A lysine on one helix of the target, an ATP-cone domain-containing protein, lay within a cluster of polar groups from the CDR-H3 loop of an antibody Fv. Around it, the site mixed charged side chains with exposed hydrophobic ones.

Target sequence: MVKVVKRDGRVEEFIPEKIVVSVLKAGAPVDVARRIARKIECMVMDRENVTAKELTKMILSELRAVNEEWYRNWIVFDMAVKKRRTEEELK

Starting Fv: VH: QVQLQQSGPRLVRPSQTLSLTCAISGDSISRVSSAWSWIRQSPSRGLEWLGRTLFSSRWLNDYAVSVKSRITVNPDTSRNQFTLQLNSVTPEDTALYYCARESDDEDDISFDYWGQGTLVTVSS VL: QSALTQPASVSGSPGQSITISCTGTSSDVVYGNFISWYQQHPDKAPKVLLYDVSKRPSGVSSRFSGSKSGNTASLTISGLQAEDQADYHCSSLGPVDPYVFGGGTKLTVL

Predicted complex (target, then binder):
Amino acid sequence: MVKVVKRDGRVEEFIPEKIVVSVLKAGAPVDVARRIARKIECMVMDRENVTAKELTKMILSELRAVNEEWYRNWIVFDMAVKKRRTEEELK
Amino acid sequence: QVQLQQSGPRLVRPSQTLSLTCAISGDSISRVSSAWSWIRQSPSRGLEWLGRTLFSSRWLNDYAVSVKSRITVNPDTSRNQFTLQLNSVTPEDTALYYCARESDDEDDISFDYWGQGTLVTVSS
Amino acid sequence: QSALTQPASVSGSPGQSITISCTGTSSDVVYGNFISWYQQHPDKAPKVLLYDVSKRPSGVSSRFSGSKSGNTASLTISGLQAEDQADYHCSSLGPVDPYVFGGGTKLTVL
């Protein structure tokens, strides 16, 4: 089972649906989001570990190949989400 | 505090266009990455997501397959609101219509704020 | 047909625990962590109770809990109260549309 090493060092299971939702929140249709998640799952299926940074690069690469606007939106959403989670933790 | 205020109930004749408005306070429709949806509820089909508009560098719309050929969701930044247009309605479009905001949380695809609902009846 | 199946009604007495199920009708419709539950009182809009299977938004009582096993998500309400009488809806990612809802469950508090 592939594990994801987060930027803070935590280790999580690789869950393709997290990719689906992130692409959906960037404004892409759900069928596109599922196709991208399946491609990335195939890319990493033989790995013991992948980093969150590697997965981000894979997602961005696949999005850019399909739609430049969804690629840019993904970056914007990812930045907004990280800012919001930090603010909630500080409360 | 985020609030979504819908404009009033409608009686609409078959084949005409259903139009509804959702006014937003406590948030901005043009906040980057925000997503704003229309959802309807009927006794026979329960809750159904109809469509959304999402702002980034431009407006990105997505629509449910069942209404895709007839629906438009229109943002209006100057009034901080968005509208639903559903063309060529039939009695099957009779439902309670809601507007809603999608959560910003990456772990959450739920709708965290809803309008009060507008009952729309389609009959001759 | 709804991609998510819920019982049409459930009932319980004050103080009891009850569980409402939400089952995907195909393997394609189930099973990320993106299952949400909504409570809807008469003449009111739905209100999110749980998201991501079991997470509670701020202000939602700990009497509401969620779980998932295989193809079925469950909402459990412990210590049933009169004000829990409402309709309950589950939702998830859809295979074609991004959001799908269950048919809803009417909870009666006896």

All structures and binding effects described here were computed, and none was measured in a laboratory. Numbering runs sequentially along each chain and follows no antibody scheme. Binder residues carry the prefix VH or VL, and unprefixed residues belong to the target.

The lysine, K25, formed a salt bridge with VH E102 and hydrogen bonds with the backbone of VH S103, VH D105 and VH D108. CDR-H1 and CDR-H2 faced the helical stretch from E69 to F77, while VL covered E17, V21, L24 and R34. Each variant was compared with the baseline, the best design up to that point.

The first variant carried VH S56→G/VL Y31→L. The serine had packed against N73 and hydrogen-bonded to it, while the tyrosine had only grazed E17. The predicted outcome for binding was an improvement, and both substitutions entered the baseline. The glycine lay lightly against N73 and V76, and the leucine made no lasting contact. Nearby, however, VH S57 gained hydrogen bonding to N73, and the backbone of VL N33 bonded to E17. The loops may have settled more favorably, although neither substitution could be credited alone.

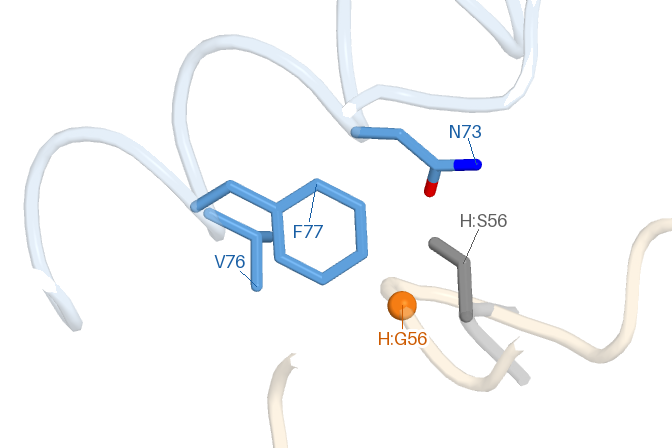
VH S56→G beside N73, V76 and F77, with the old side chain in gray, the new residue in orange and target residues in blue. Dashes in these pictures mark polar contacts in a single prediction; the text goes by what most predictions agree on, which may be fewer bonds.

In VH V32→L/VH D105→W, the valine being replaced had brushed V76 and A80, and the aspartate had bonded to K25 through its backbone. Predicted binding deteriorated sharply, and the pair was set aside. The model could not place this Fv reliably on the target, so there were no new contacts to interpret. A bulky indole might have disturbed the loop around K25, but the leucine could also have been responsible.

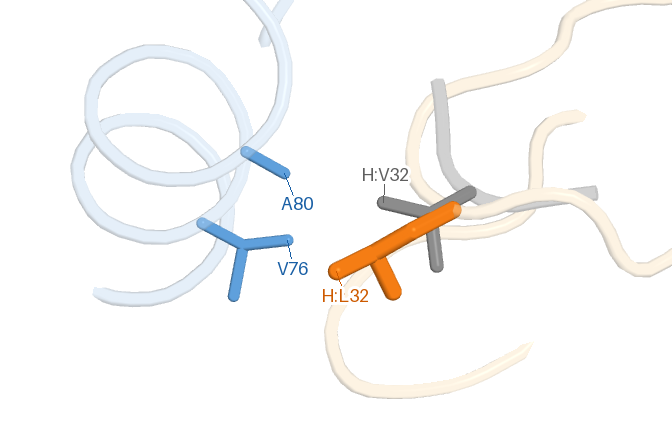
VH V32→L, shown with V76 and A80.

VH G56→A added a methyl group where glycine had made slight contact with N73 and V76. This binder underperformed the baseline in the prediction, so glycine stayed. The alanine did pack against N73, which showed that closer contact need not be favorable. The position probably benefited from glycine's small size or from backbone angles that other residues adopt less easily.

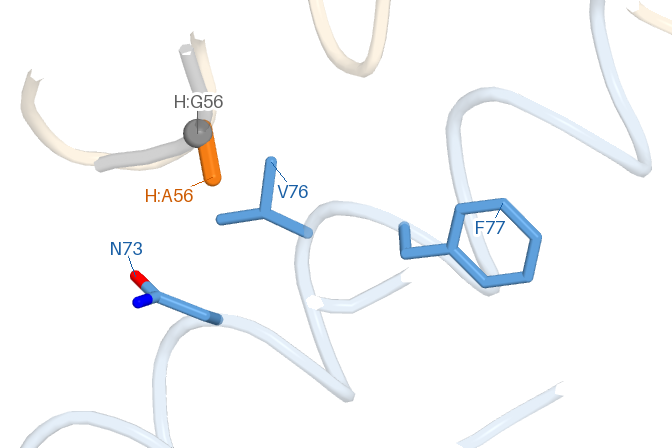
VH G56→A, shown with N73, V76 and F77.

VH L54→M replaced a CDR-H2 leucine that had skimmed K25, A26 and G27. According to the structural model, binding was essentially unaffected, and leucine was retained. Methionine lay more closely against the same residues, but the cost of ordering its flexible side chain may have offset that packing.

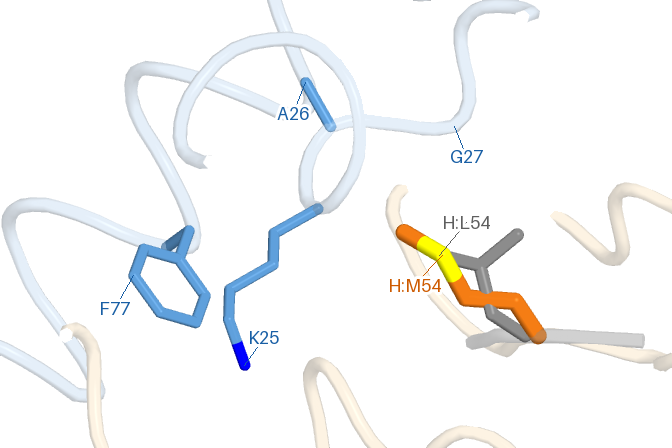
VH L54→M beside K25, A26, G27 and F77.

VL P95→A removed a CDR-L3 proline in loose contact with V30 and R34. For this variant, predicted binding improved, and the alanine was carried forward. It touched V30, D31 and R34 only lightly, but nearby VL L93 gained packing against V20, V30 and R34. Proline restricts the backbone, and releasing that constraint plausibly let the loop seat its leucine better.

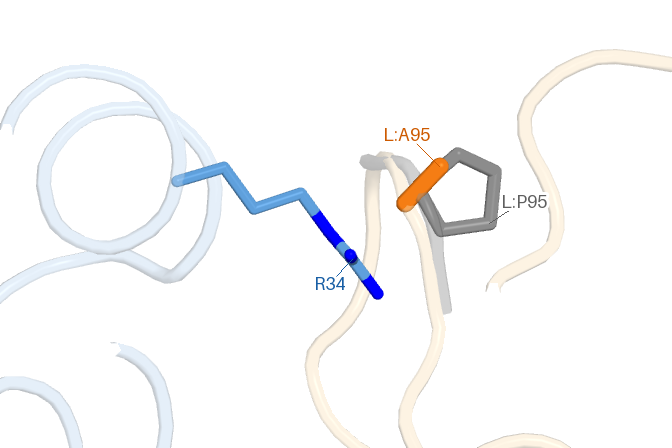
VL P95→A beside R34.

The substitution VL F34→Y added a hydroxyl to a ring that had rested on E17, K18 and V21. The computed outcome was a decline in binding, and phenylalanine was kept. Tyrosine still packed against E17 and V21 but no longer against K18. Accommodating the polar hydroxyl may have moved the ring away from the lysine.

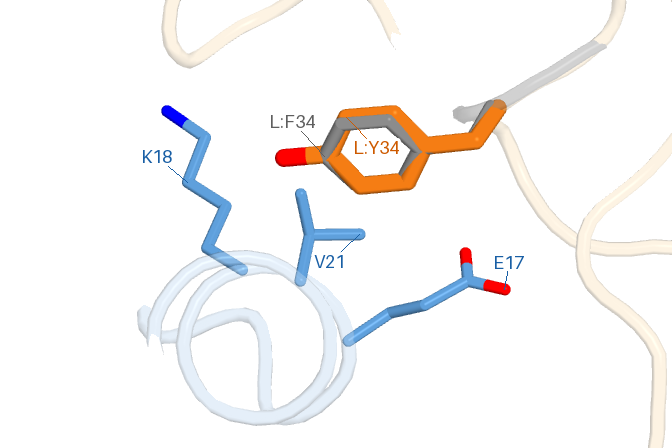
VL F34→Y, shown with E17, K18 and V21.

VL G32→S introduced a side chain where glycine had lightly touched E17. Modelled binding deteriorated greatly, and the baseline stood. Although the serine hydrogen-bonded to E17, VL L93 lost its packing against E17 and V30. A new hydrogen bond often just replaces one to water, and this one apparently could not pay for the disturbance nearby.

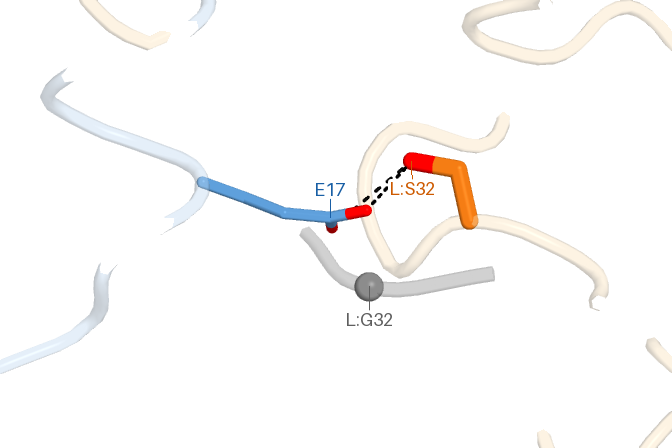
VL G32→S beside E17.

VH S33→G/VL L93→I altered a serine that had packed against F77 and a leucine that had contacted E17, V20, V30 and R34. The resulting binder was predicted to underperform the baseline and was not kept. Glycine scarcely reached F77, although VH V32 gained contact with A80. Isoleucine retained E17 and V30 and picked up L24, but lost V20 and R34. Either the missing serine side chain or the different branching of isoleucine could have accounted for the decline.

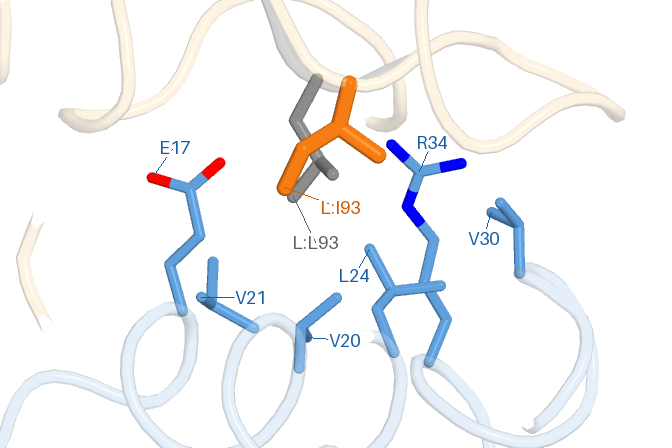
VL L93→I among E17, V20, V21, L24, V30 and R34.

VH S33→L put a larger, nonpolar residue in place of the same serine against F77. According to the model, it increased binding, and it joined the baseline. The leucine spanned N73, V76 and F77. In addition, VH L60 gained packing against G27, and VH E106 against F77 and V81. Residues three or four apart share a face of a helix, and leucine probably suited this largely hydrophobic face by covering surface that serine had left open.

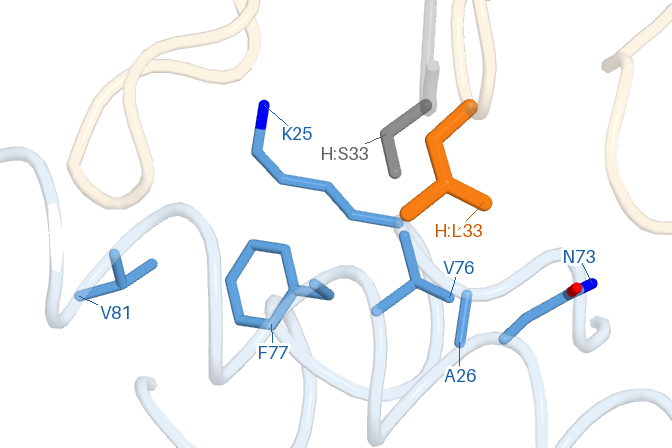
VH S33→L, shown with K25, A26, N73, V76, F77 and V81.

VH L33→G/VH S103→G removed that leucine from N73, V76 and F77, and trimmed a serine whose backbone had bonded to K25. For this variant, expected binding fell steeply, and neither substitution was retained. The backbone bond survived, but VH G33 only grazed F77 and V81. VH L60 lost its packing against G27, as did VH E106 against F77 and V81, and new contacts elsewhere with A80, K25 and N73 did not compensate. Uncovering the helix likely contributed, perhaps along with a looser CDR-H3.

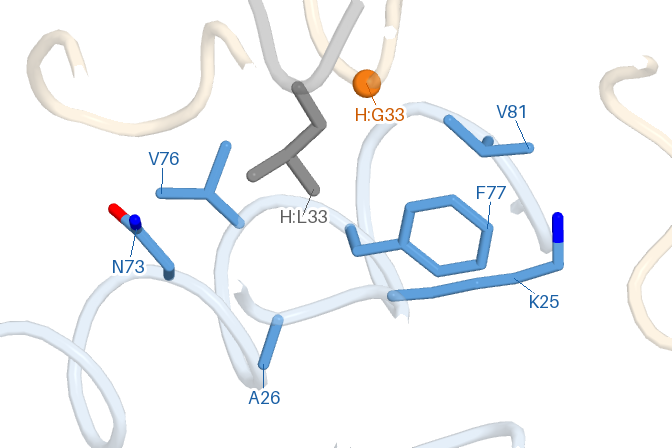
VH L33→G, shown with K25, A26, N73, V76, F77 and V81.

Aromatic residues were introduced in VH L33→Y/VL G94→W. The leucine had covered N73, V76 and F77, and the glycine backbone had bonded to R34. The predicted outcome was a large decline, leaving the baseline unchanged. The Fv adopted a different pose, with the tyrosine against V5, K6, R7 and T51 and bonded to the backbone of K53, while the tryptophan brushed R47. One or both rings were presumably too large for the original interface.

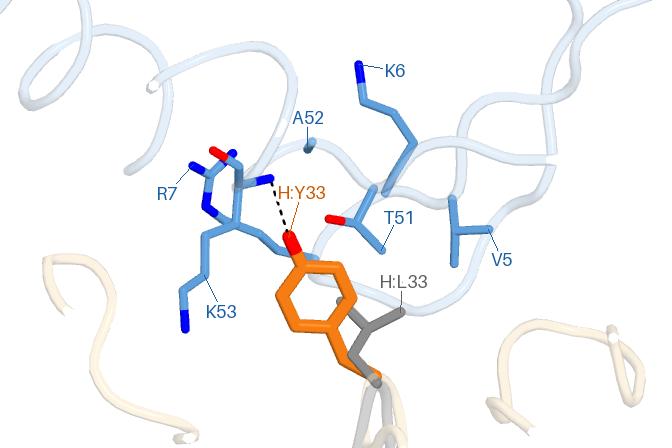
VH L33→Y with V5, K6, R7, T51, A52 and K53, the previous binder superimposed on the variant's pose.

VH L54→T shortened a leucine that, in this baseline, packed against G27. Computed binding deteriorated, so leucine again remained. Threonine made only glancing contact with K25 and G27, and VL Y99 lost its packing against L24, although VH R52 gained a bond to the backbone of A28 and VH D62 met P29. Since methionine had been tolerated, the position seemed to prefer a longer nonpolar side chain.

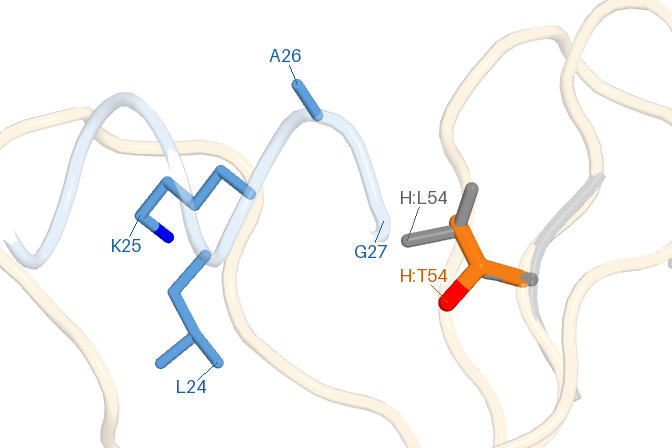
VH L54→T beside L24, K25, A26 and G27.

VH L33→N exchanged the leucine on N73, V76 and F77 for a polar residue of similar size. This binder fell far short of the baseline in predicted binding and was discarded. The pose shifted, and asparagine packed only against F77. Also lost were the contacts of VH L60 with G27 and VL L93 with R34, and a salt bridge from VH E106 to R84. This single substitution suggested that leucine's nonpolar character mattered, since an amide is costly to bury without hydrogen-bond partners.

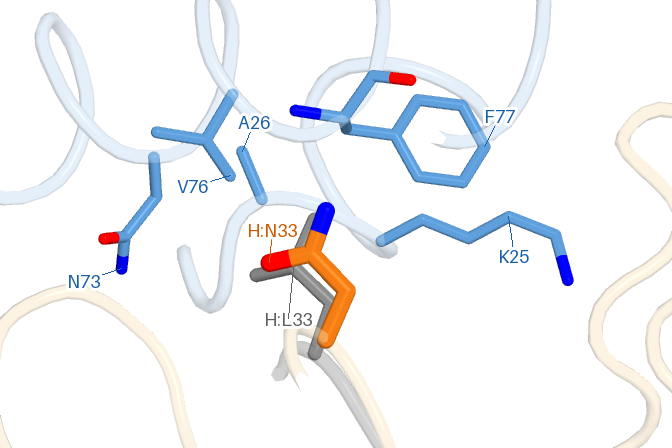
VH L33→N, shown with K25, A26, N73, V76 and F77.

VH L33→G/VH D104→S took the leucine off the same helical face and replaced an aspartate that had lightly touched K25 and R84. For this variant, binding was predicted to weaken, and the baseline was kept. Both new residues skimmed F77 and V81, and the serine also brushed K25. VH E106 gained contact with K82 but lost its packing against F77 and V81 and its salt bridge to R85. Other gains at A80 and N73 were insufficient. The decline was smaller than with VH L33→G/VH S103→G, so the accompanying substitution mattered, though the missing leucine probably hurt both variants.

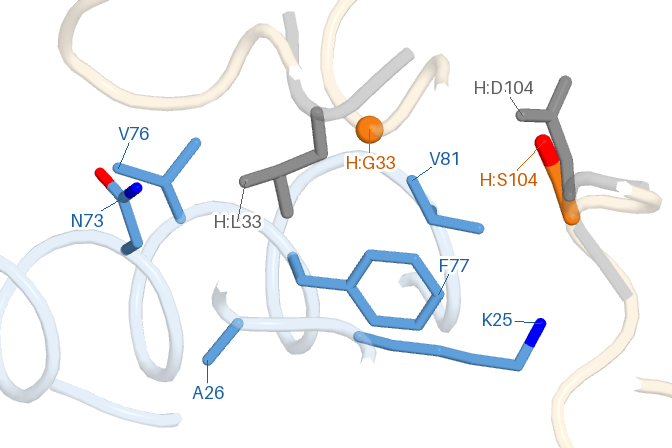
VH L33→G/VH D104→S, shown with K25, A26, N73, V76, F77 and V81.

VH E102→D shortened by one methylene the side chain that had formed a salt bridge with K25. According to the model, it greatly decreased binding, and glutamate was retained. Aspartate made no stable contact with the target, and VH E106 lost its salt bridges to R84 and R85. The charge was unchanged, so the likely cause was insufficient reach, with effects that spread along CDR-H3.

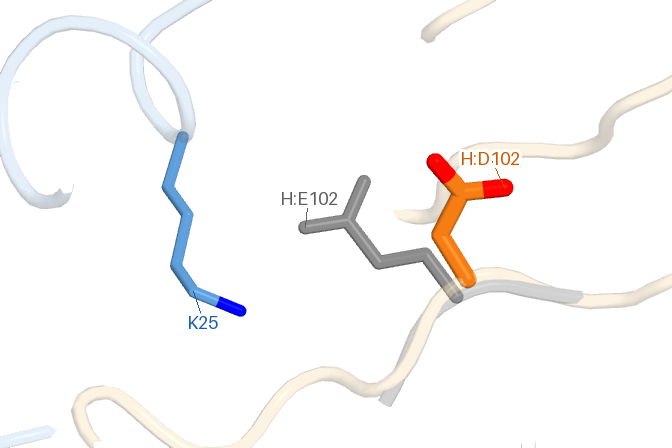
VH E102→D beside K25.

The best design overall carried VH S33→L/VH S56→G/VL Y31→L/VL P95→A. Its predicted binding was far better than that of the starting Fv, and its interface was modelled with confidence.

Final Fv: VH: QVQLQQSGPRLVRPSQTLSLTCAISGDSISRVLSAWSWIRQSPSRGLEWLGRTLFGSRWLNDYAVSVKSRITVNPDTSRNQFTLQLNSVTPEDTALYYCARESDDEDDISFDYWGQGTLVTVSS VL: QSALTQPASVSGSPGQSITISCTGTSSDVVLGNFISWYQQHPDKAPKVLLYDVSKRPSGVSSRFSGSKSGNTASLTISGLQAEDQADYHCSSLGAVDPYVFGGGTKLTVL

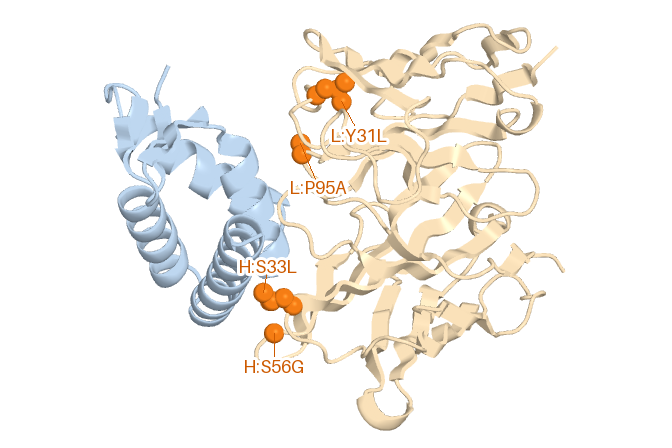
The whole final complex, with the target in pale blue, the binder in pale orange and the side chains that differ from the start as orange spheres.

For this target, the predictions favored a binder that met K25 with the full reach of glutamate at VH 102, supported by the CDR-H3 backbone, and covered N73, V76 and F77 with leucine at VH 33. They also favored leucine or methionine at VH 54 near G27, and phenylalanine at VL 34 over E17, K18 and V21. VL L93 packed broadly around V20, V30 and R34, though it was never varied alone. Salt bridges from VH E106 to R84 and R85 and from VH R58 to E69 supplied complementary charge, but were not tested directly.

Small residues were preferred at several loop positions: glycine at VH 56 and VL 32, and alanine over proline at VL 95. The predictions argued against small or polar residues at VH 33, threonine at VH 54, a ring hydroxyl at VL 34 and a shorter acid at VH 102. Large aromatics at VH 33, VH 105 and VL 94 also appeared unfavorable, although that evidence came only from paired substitutions.